# Side-chain choices in a minibinder for a Rothia DUF86 protein

The target is a DUF86 domain-containing protein from Rothia, possibly just one domain of it.

Target sequence: MSRPIELRLMDIQEAIDSCFRYQKYLEVSDTQEMALDAILRNLAIIGEAVNHLPKALKDQAPEVEWRAIVGLRNFLVHQYFSVSAEEIQDILNEDLKSLRATVENFINIGGRVEPDGARFLRELSMQEDITHDDENLSLDKPAE

Starting binder: QKRRLRRQAEELLRQVERAAEEAEEEAEEEEDDEDGEEAVIIAGILQMMTLFARILYRLVSAQ

Co-folded model of the target and the binder:
Amino acid sequence: MSRPIELRLMDIQEAIDSCFRYQKYLEVSDTQEMALDAILRNLAIIGEAVNHLPKALKDQAPEVEWRAIVGLRNFLVHQYFSVSAEEIQDILNEDLKSLRATVENFINIGGRVEPDGARFLRELSMQEDITHDDENLSLDKPAE
Amino acid sequence: QKRRLRRQAEELLRQVERAAEEAEEEAEEEEDDEDGEEAVIIAGILQMMTLFARILYRLVSAQ
């Protein structure tokens, strides 16, 4: 059921590449709004991939409030976003460029890891978010 | 609500940065065995998350 972490990283890489493909249209008034919307949507795709990181990874950094990522990603998707093209350009040229380099480097490491590292990546991918079922509420059910 | 989201994003960024730094230090200490490979992988993923958290912070702060 779970998507391998390597494929998640490739999804992130593809979304980053899309942001950079739209970047040139931010400078053209006729296409600027469409490019901004497309870039923001791809940033949200990255956020969803991050939200699906395995629980075993999250347990390695328990001091991080991982639910905050969900809330901030939901803000990105559902709120009116009034970000200037200039601010998006700065984010692309600085933060997203660094993220792209880091993802590319990590994917290259994944292709060269020793057998124990490759097994570790597979084990992380099998440890998707432990579903925290909401089941305990519905049941009392009426005696049906 | 905007200020709460900005504060939440800033705190998240600080938490992930600290976790990434600690993971990088652990990876350097264990470099000669399989625990070292796991630590390098974890540090890399946390570094990616730090960069994404920074993007979120800048987006929220631009509101």

All structures and effects on binding here are computed predictions, not experimental measurements.

## Along the binder's second helix

Should L5N+I42L+L51M+Q63E be avoided in the starting binder? Yes, predicted binding drops. Binder Asn5 and Met51 keep their predecessors' partners, but Leu42 loses target Leu57 and Phe120, and the now charged Glu63 leaves target Phe75 and Phe81. The salt bridge from binder Arg54 to target Asp95 also disappears. Any of these losses could matter. The starting binder remains the incumbent, the best design so far, on which each step builds.

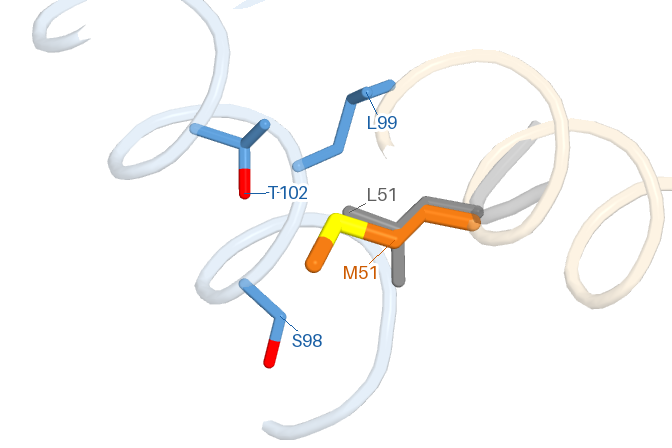
L51M beside target Ser98, Leu99 and Thr102, with the old side chain gray, the new one orange and target residues blue. In every panel, a dashed line is a polar contact in that particular model; some don't hold up in repeat predictions, and the text doesn't count them.

Is predicted binding impaired by I45L? Not at all; it's enhanced, and this variant becomes the incumbent. Binder residue 45 lies against target Leu57 and Phe106 both before and after, so its contacts don't explain the gain. Leucine branches farther from the backbone than isoleucine and may suit the helix and this hydrophobic patch better. Elsewhere, binder Glu37 no longer sits near the like charge of target Glu114.

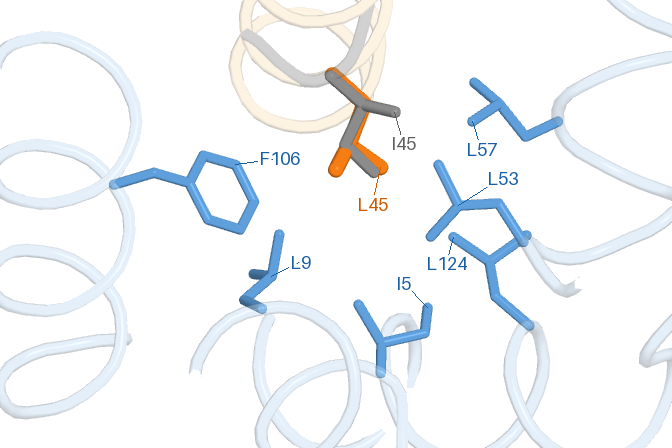
I45L among target Ile5, Leu9, Leu53, Leu57, Phe106 and Leu124.

Say we engineer I41M+I42L+L45V+L51I into the binder. Gain, loss, or no real change in predicted binding? Loss, so the incumbent stays. Binder Met41 gains target Ile109 but loses Gly117 and Phe120, while Leu42 again gives up target Leu57 and Phe120. Binder Val45 keeps its partners with a smaller side chain, and Ile51 adds target Asp95. Thinner hydrophobic packing around target Phe120 is a plausible cause.

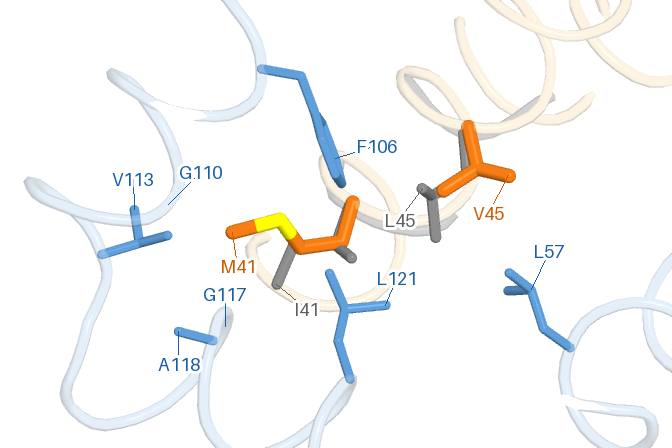
I41M and L45V near target Leu57, Phe106, Gly117 and Leu121.

## The binder's ends and the rim of the interface

Should A9L+E38D+Q47E+Q63E be avoided? Yes, predicted binding drops sharply, and none is kept. Binder Leu9 and Asp38 still meet target Leu72 and Phe120, respectively, and residue 47 only grazes target Thr102 either way. The clearest change is at the binder's tip, where Glu63 loses glutamine's packing against target Phe75 and Phe81 and its hydrogen bond to the Ser82 backbone. A charge may be unwelcome beside those rings, though this step doesn't isolate it.

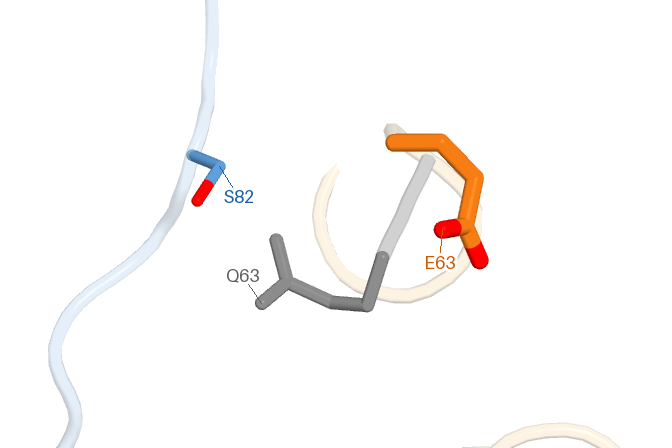
Q63E near target Ser82, with the old binder overlaid on the new pose.

Is predicted binding impaired by E37A? No, it's about the same, and the incumbent stands. In the binder's second helix, Glu37 touches target Glu114 and Gly117 and hydrogen-bonds to the Glu114 backbone, whereas alanine just brushes Gly117. These contacts seem dispensable, perhaps because water competes readily for polar groups at the rim.

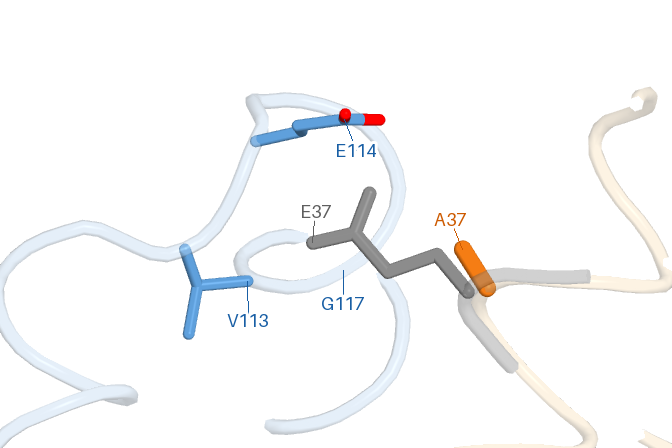
E37A beside target Val113, Glu114 and Gly117.

Say we introduce L5I+A9F+L56M+Q63K. Does predicted binding rise, fall or hold? It falls steeply, and the variant is discarded. Binder Ile5, Phe9 and Met56 keep the existing contacts with target Phe75, Leu72 and Leu76. Binder Lys63, like glutamate before it, loses the target's aromatic rings and the Ser82 hydrogen bond. Neither charge preserves those contacts, although crowding by binder Phe9 could also contribute.

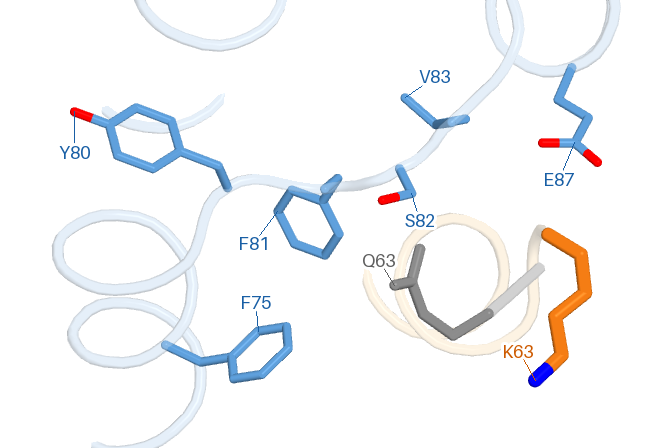
Q63K near target Phe75, Phe81, Ser82 and Val83.

## The hydrophobic face and its neighbors

Should L5A+E38K+L45N+I55M be avoided? Yes, predicted binding is far poorer, and the incumbent stays. The variant cannot be placed reliably on the target, so its contacts are unknown. The mutations shorten binder Leu5 at target Phe75, reverse a charge beside target Phe120 and replace binder Ile55, which meets target Ile91, Asp95 and Leu96. Polar Asn45 is one suspect, since burying an amide against target Leu57 and Phe106 would be costly.

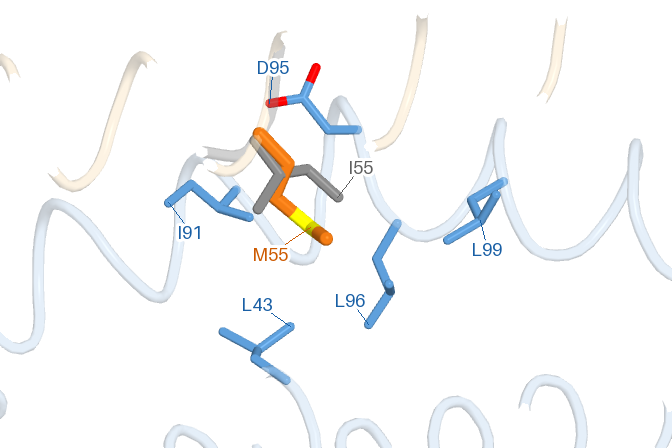
I55M with target Leu43, Ile91, Asp95, Leu96 and Leu99.

Is predicted binding impaired by E11R+I41L+G44L+L51I? No, it improves, and all four pass into the incumbent. Binder Arg11, at a previously idle position in the first helix, forms a salt bridge with target Glu65. Where glycine hardly reached the target, binder Leu44 rests on Thr102, Asn105 and Phe106. Binder Leu41 trades target Gly117 and Leu121 for Ile109, and Ile51 trades Thr102 for Asp95. The charge pair and the filled gap are likely contributors, but their shares can't be separated.

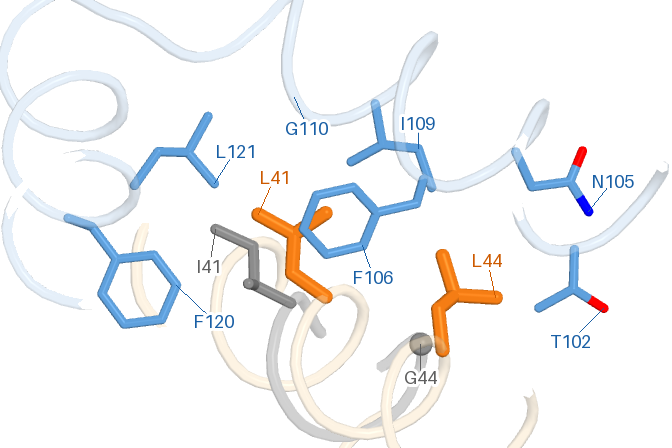
I41L and G44L against target Thr102, Asn105, Phe106, Ile109 and Phe120.

Say we make Q8I+D33E+M49A+V60I. Gain, loss, or no real change in modelled binding? Gain, and this becomes the incumbent. Binder Ile8 shifts from target Ala68 to Leu139, whose backbone now hydrogen-bonds with binder Arg4. Binder Ile60 moves from target Phe75 to Leu72, and residue 33 still has no steady partner. Binder Ala49 keeps target Trp66 but surrenders Val50, Leu57 and Ile69. The new hold on Leu139 may outweigh that loss, or the smaller side chain may let the helix settle better.

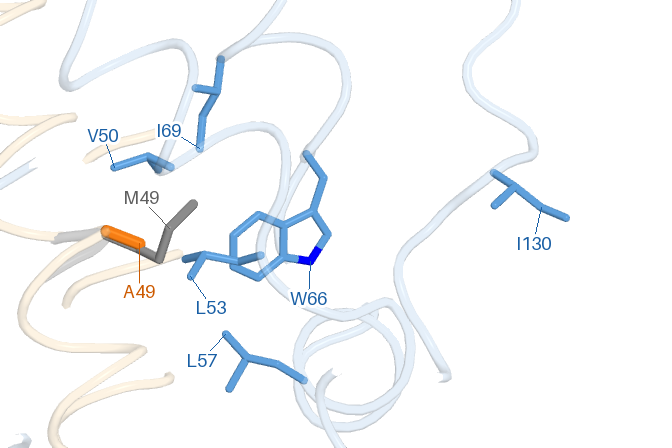
M49A facing target Val50, Leu57, Trp66 and Ile69.

Should R4E+V40Q+I42L+M48I be avoided? Not necessarily; the prediction is neutral, though the incumbent is retained. Binder Glu4 lets go of target Leu139 and Asp140, and Ile48 lacks methionine's reach to target Leu9 and Phe106. In return, binder Gln40 settles against target Ile109, and Leu45 picks up target Leu9 and Pro54. Binder Leu42 exchanges target Leu57 for Leu124. The gains and losses may simply cancel.

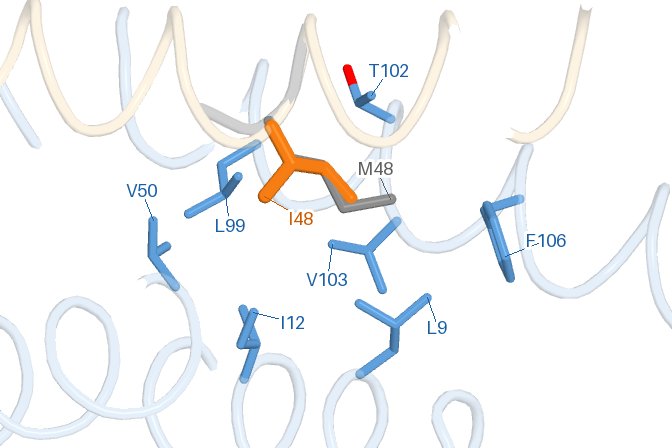
M48I among target Leu9, Leu99, Thr102, Val103 and Phe106.

Is predicted binding impaired by E38M+V40P+L41A+L56H? Yes, severely, so the incumbent stays. No trustworthy complex emerges, leaving only chemical inference. Binder Pro40 could disrupt the second helix, Ala41 removes bulk from against target Phe106, Ile109 and Phe120, and His56 brings a polar ring to target Leu72 and Leu76. The effect of binder Met38, replacing a glutamate beside target Phe120, is unclear.

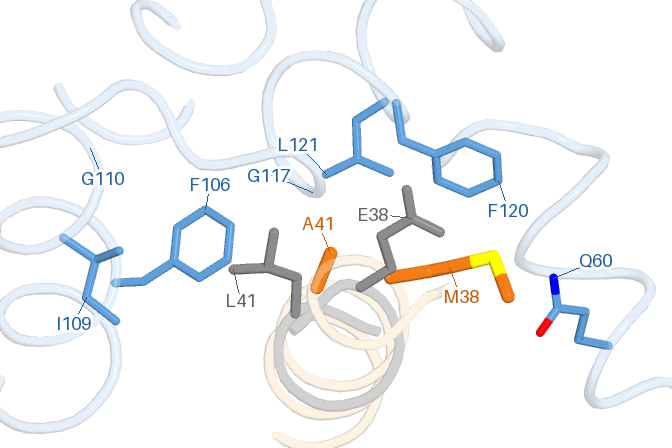
L41A and E38M near target Phe106, Ile109 and Phe120.

## Around the target's acidic residues

Say we engineer I55L into the binder. Is the prediction a gain, a loss or no real change? A loss, so Ile55 stays. Leucine keeps target Ile91 and Asp95 and even adds Leu43. However, binder Arg54 loses its salt bridge to Asp95, and the distant binder Arg4 and Ile8 lose their hold on target Leu139. Leucine's different shape may nudge the whole binder, so a swap that helps at position 45 need not help here.

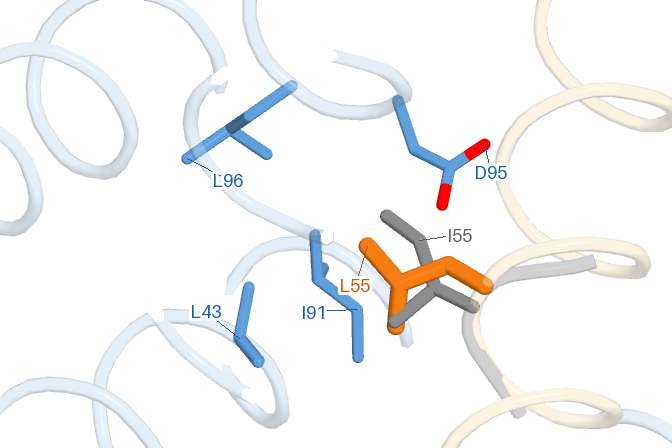
I55L beside target Leu43, Ile91, Asp95 and Leu96.

Should L44V+L46Y+L56M+Q63H be avoided? Yes, modelled binding drops, and the incumbent holds. Binder Val44 falls short of target Asn105, while Tyr46 adds target Ala61 and a hydrogen bond to the Leu57 backbone. Binder Met56 and His63 preserve the old contacts. The cost may lie elsewhere, as binder Arg54 again loses its salt bridge to target Asp95, Gln15 loses a hydrogen bond to target Glu65, and Phe52 leaves target Val50.

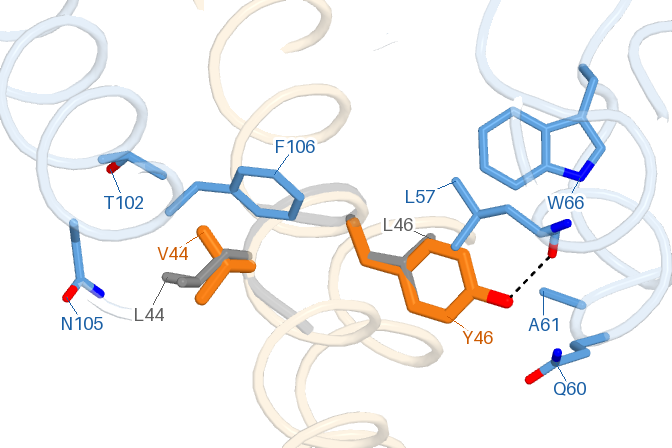
L46Y and L44V with target Leu57, Ala61, Trp66, Thr102, Asn105 and Phe106.

Is predicted binding impaired by Q15V+E38D+R54K+Q63A? Yes, greatly, and none is carried forward. Binder Val15 touches target Glu63 and Val64 but cannot reproduce glutamine's hydrogen bonds to Glu65. Binder Ala63 loses target Phe81 and the Ser82 hydrogen bond. Since binder Lys54 keeps the salt bridge to target Asp95 and Asp38 still meets target Phe120, the two missing glutamines are the likelier cause.

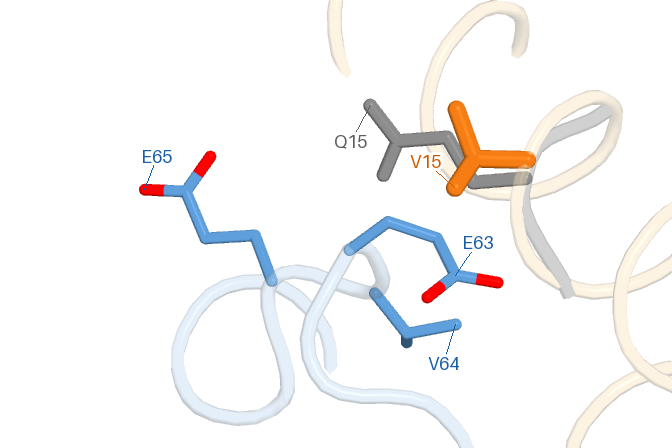
Q15V beside target Glu63, Val64 and Glu65.

## Core and edge of the second helix

Say we introduce M48Q+I51L+F52I+L59K. Does predicted binding rise, fall or hold? It falls a long way, with no dependable binding arrangement, and the incumbent stays. Binder Gln48 would put an amide among target Leu9, Leu99, Val103 and Phe106, and Lys59 a charge among Leu40, Leu76, Phe81 and Ile91. Binder Ile52 removes the ring lying against target Ile46, Gly47, Val50 and Ile69. Each could be costly, while Leu51 merely restores the starting residue.

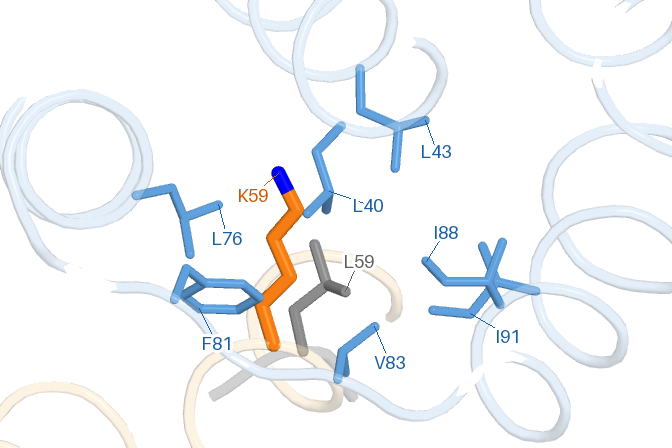
L59K near target Leu40, Leu76, Phe81 and Ile91, with the variant overlaid on the earlier design's pose.

Should E37L be avoided? Not necessarily; predicted binding is about level, and Glu37 is kept. In the incumbent this binder glutamate touches target Val113, whereas leucine only skims Ile109. Binder Arg4 also loses its hydrogen bond to target Leu139. As with alanine, the result suggests that position 37 contributes little.

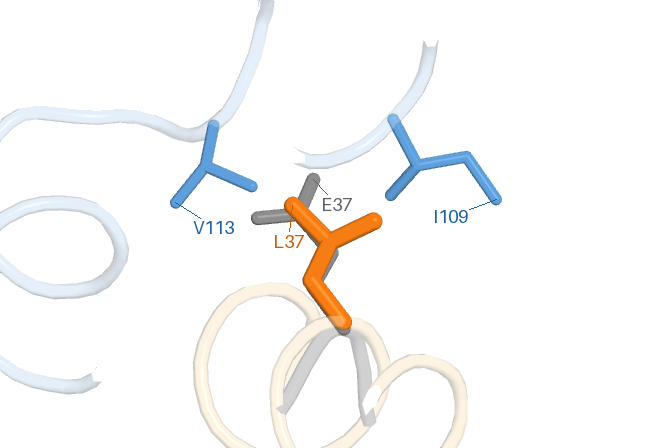
E37L near target Ile109 and Val113.

## What the target wants from a binder

The best design overall carries Q8I+E11R+D33E+I41L+G44L+I45L+M49A+L51I+V60I. It is predicted to bind far better than the starting binder, and its interface is modelled with confidence.

Final binder: QKRRLRRIAERLLRQVERAAEEAEEEAEEEEDEEDGEEAVLIALLLQMATIFARILYRLISAQ

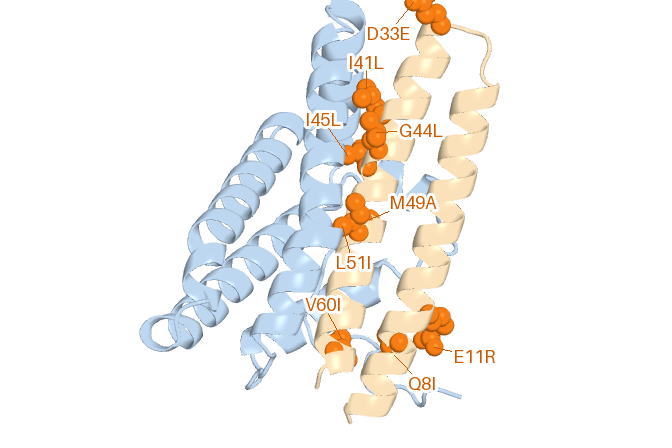
The final complex, with the target pale blue, the binder pale orange and side chains that differ from the start as orange spheres.

The predictions favor a continuous hydrophobic face on the binder's second helix. Leucines at 41, 44 and 45 and Met48 surround target Phe106, Phe52 covers target Ile46 and Val50, and Ile55, Leu56 and Leu59 extend the face toward target Ile91 and Leu76. Shape matters, with single mutations favoring leucine at 45 but isoleucine at 55. Alanine suffices at 49, and position 37 is tolerant.

Around that face, the predictions favor binder Arg11 and Gln15 at target Glu65, Arg54 and Arg58 at target Asp95, and Gln63 at target Phe81 and Ser82. They argue against polar or charged residues in the hydrophobic face, proline within the helix, and loss of the glutamines' hydrogen bonds, although these cautions all rest on mutations made in combination.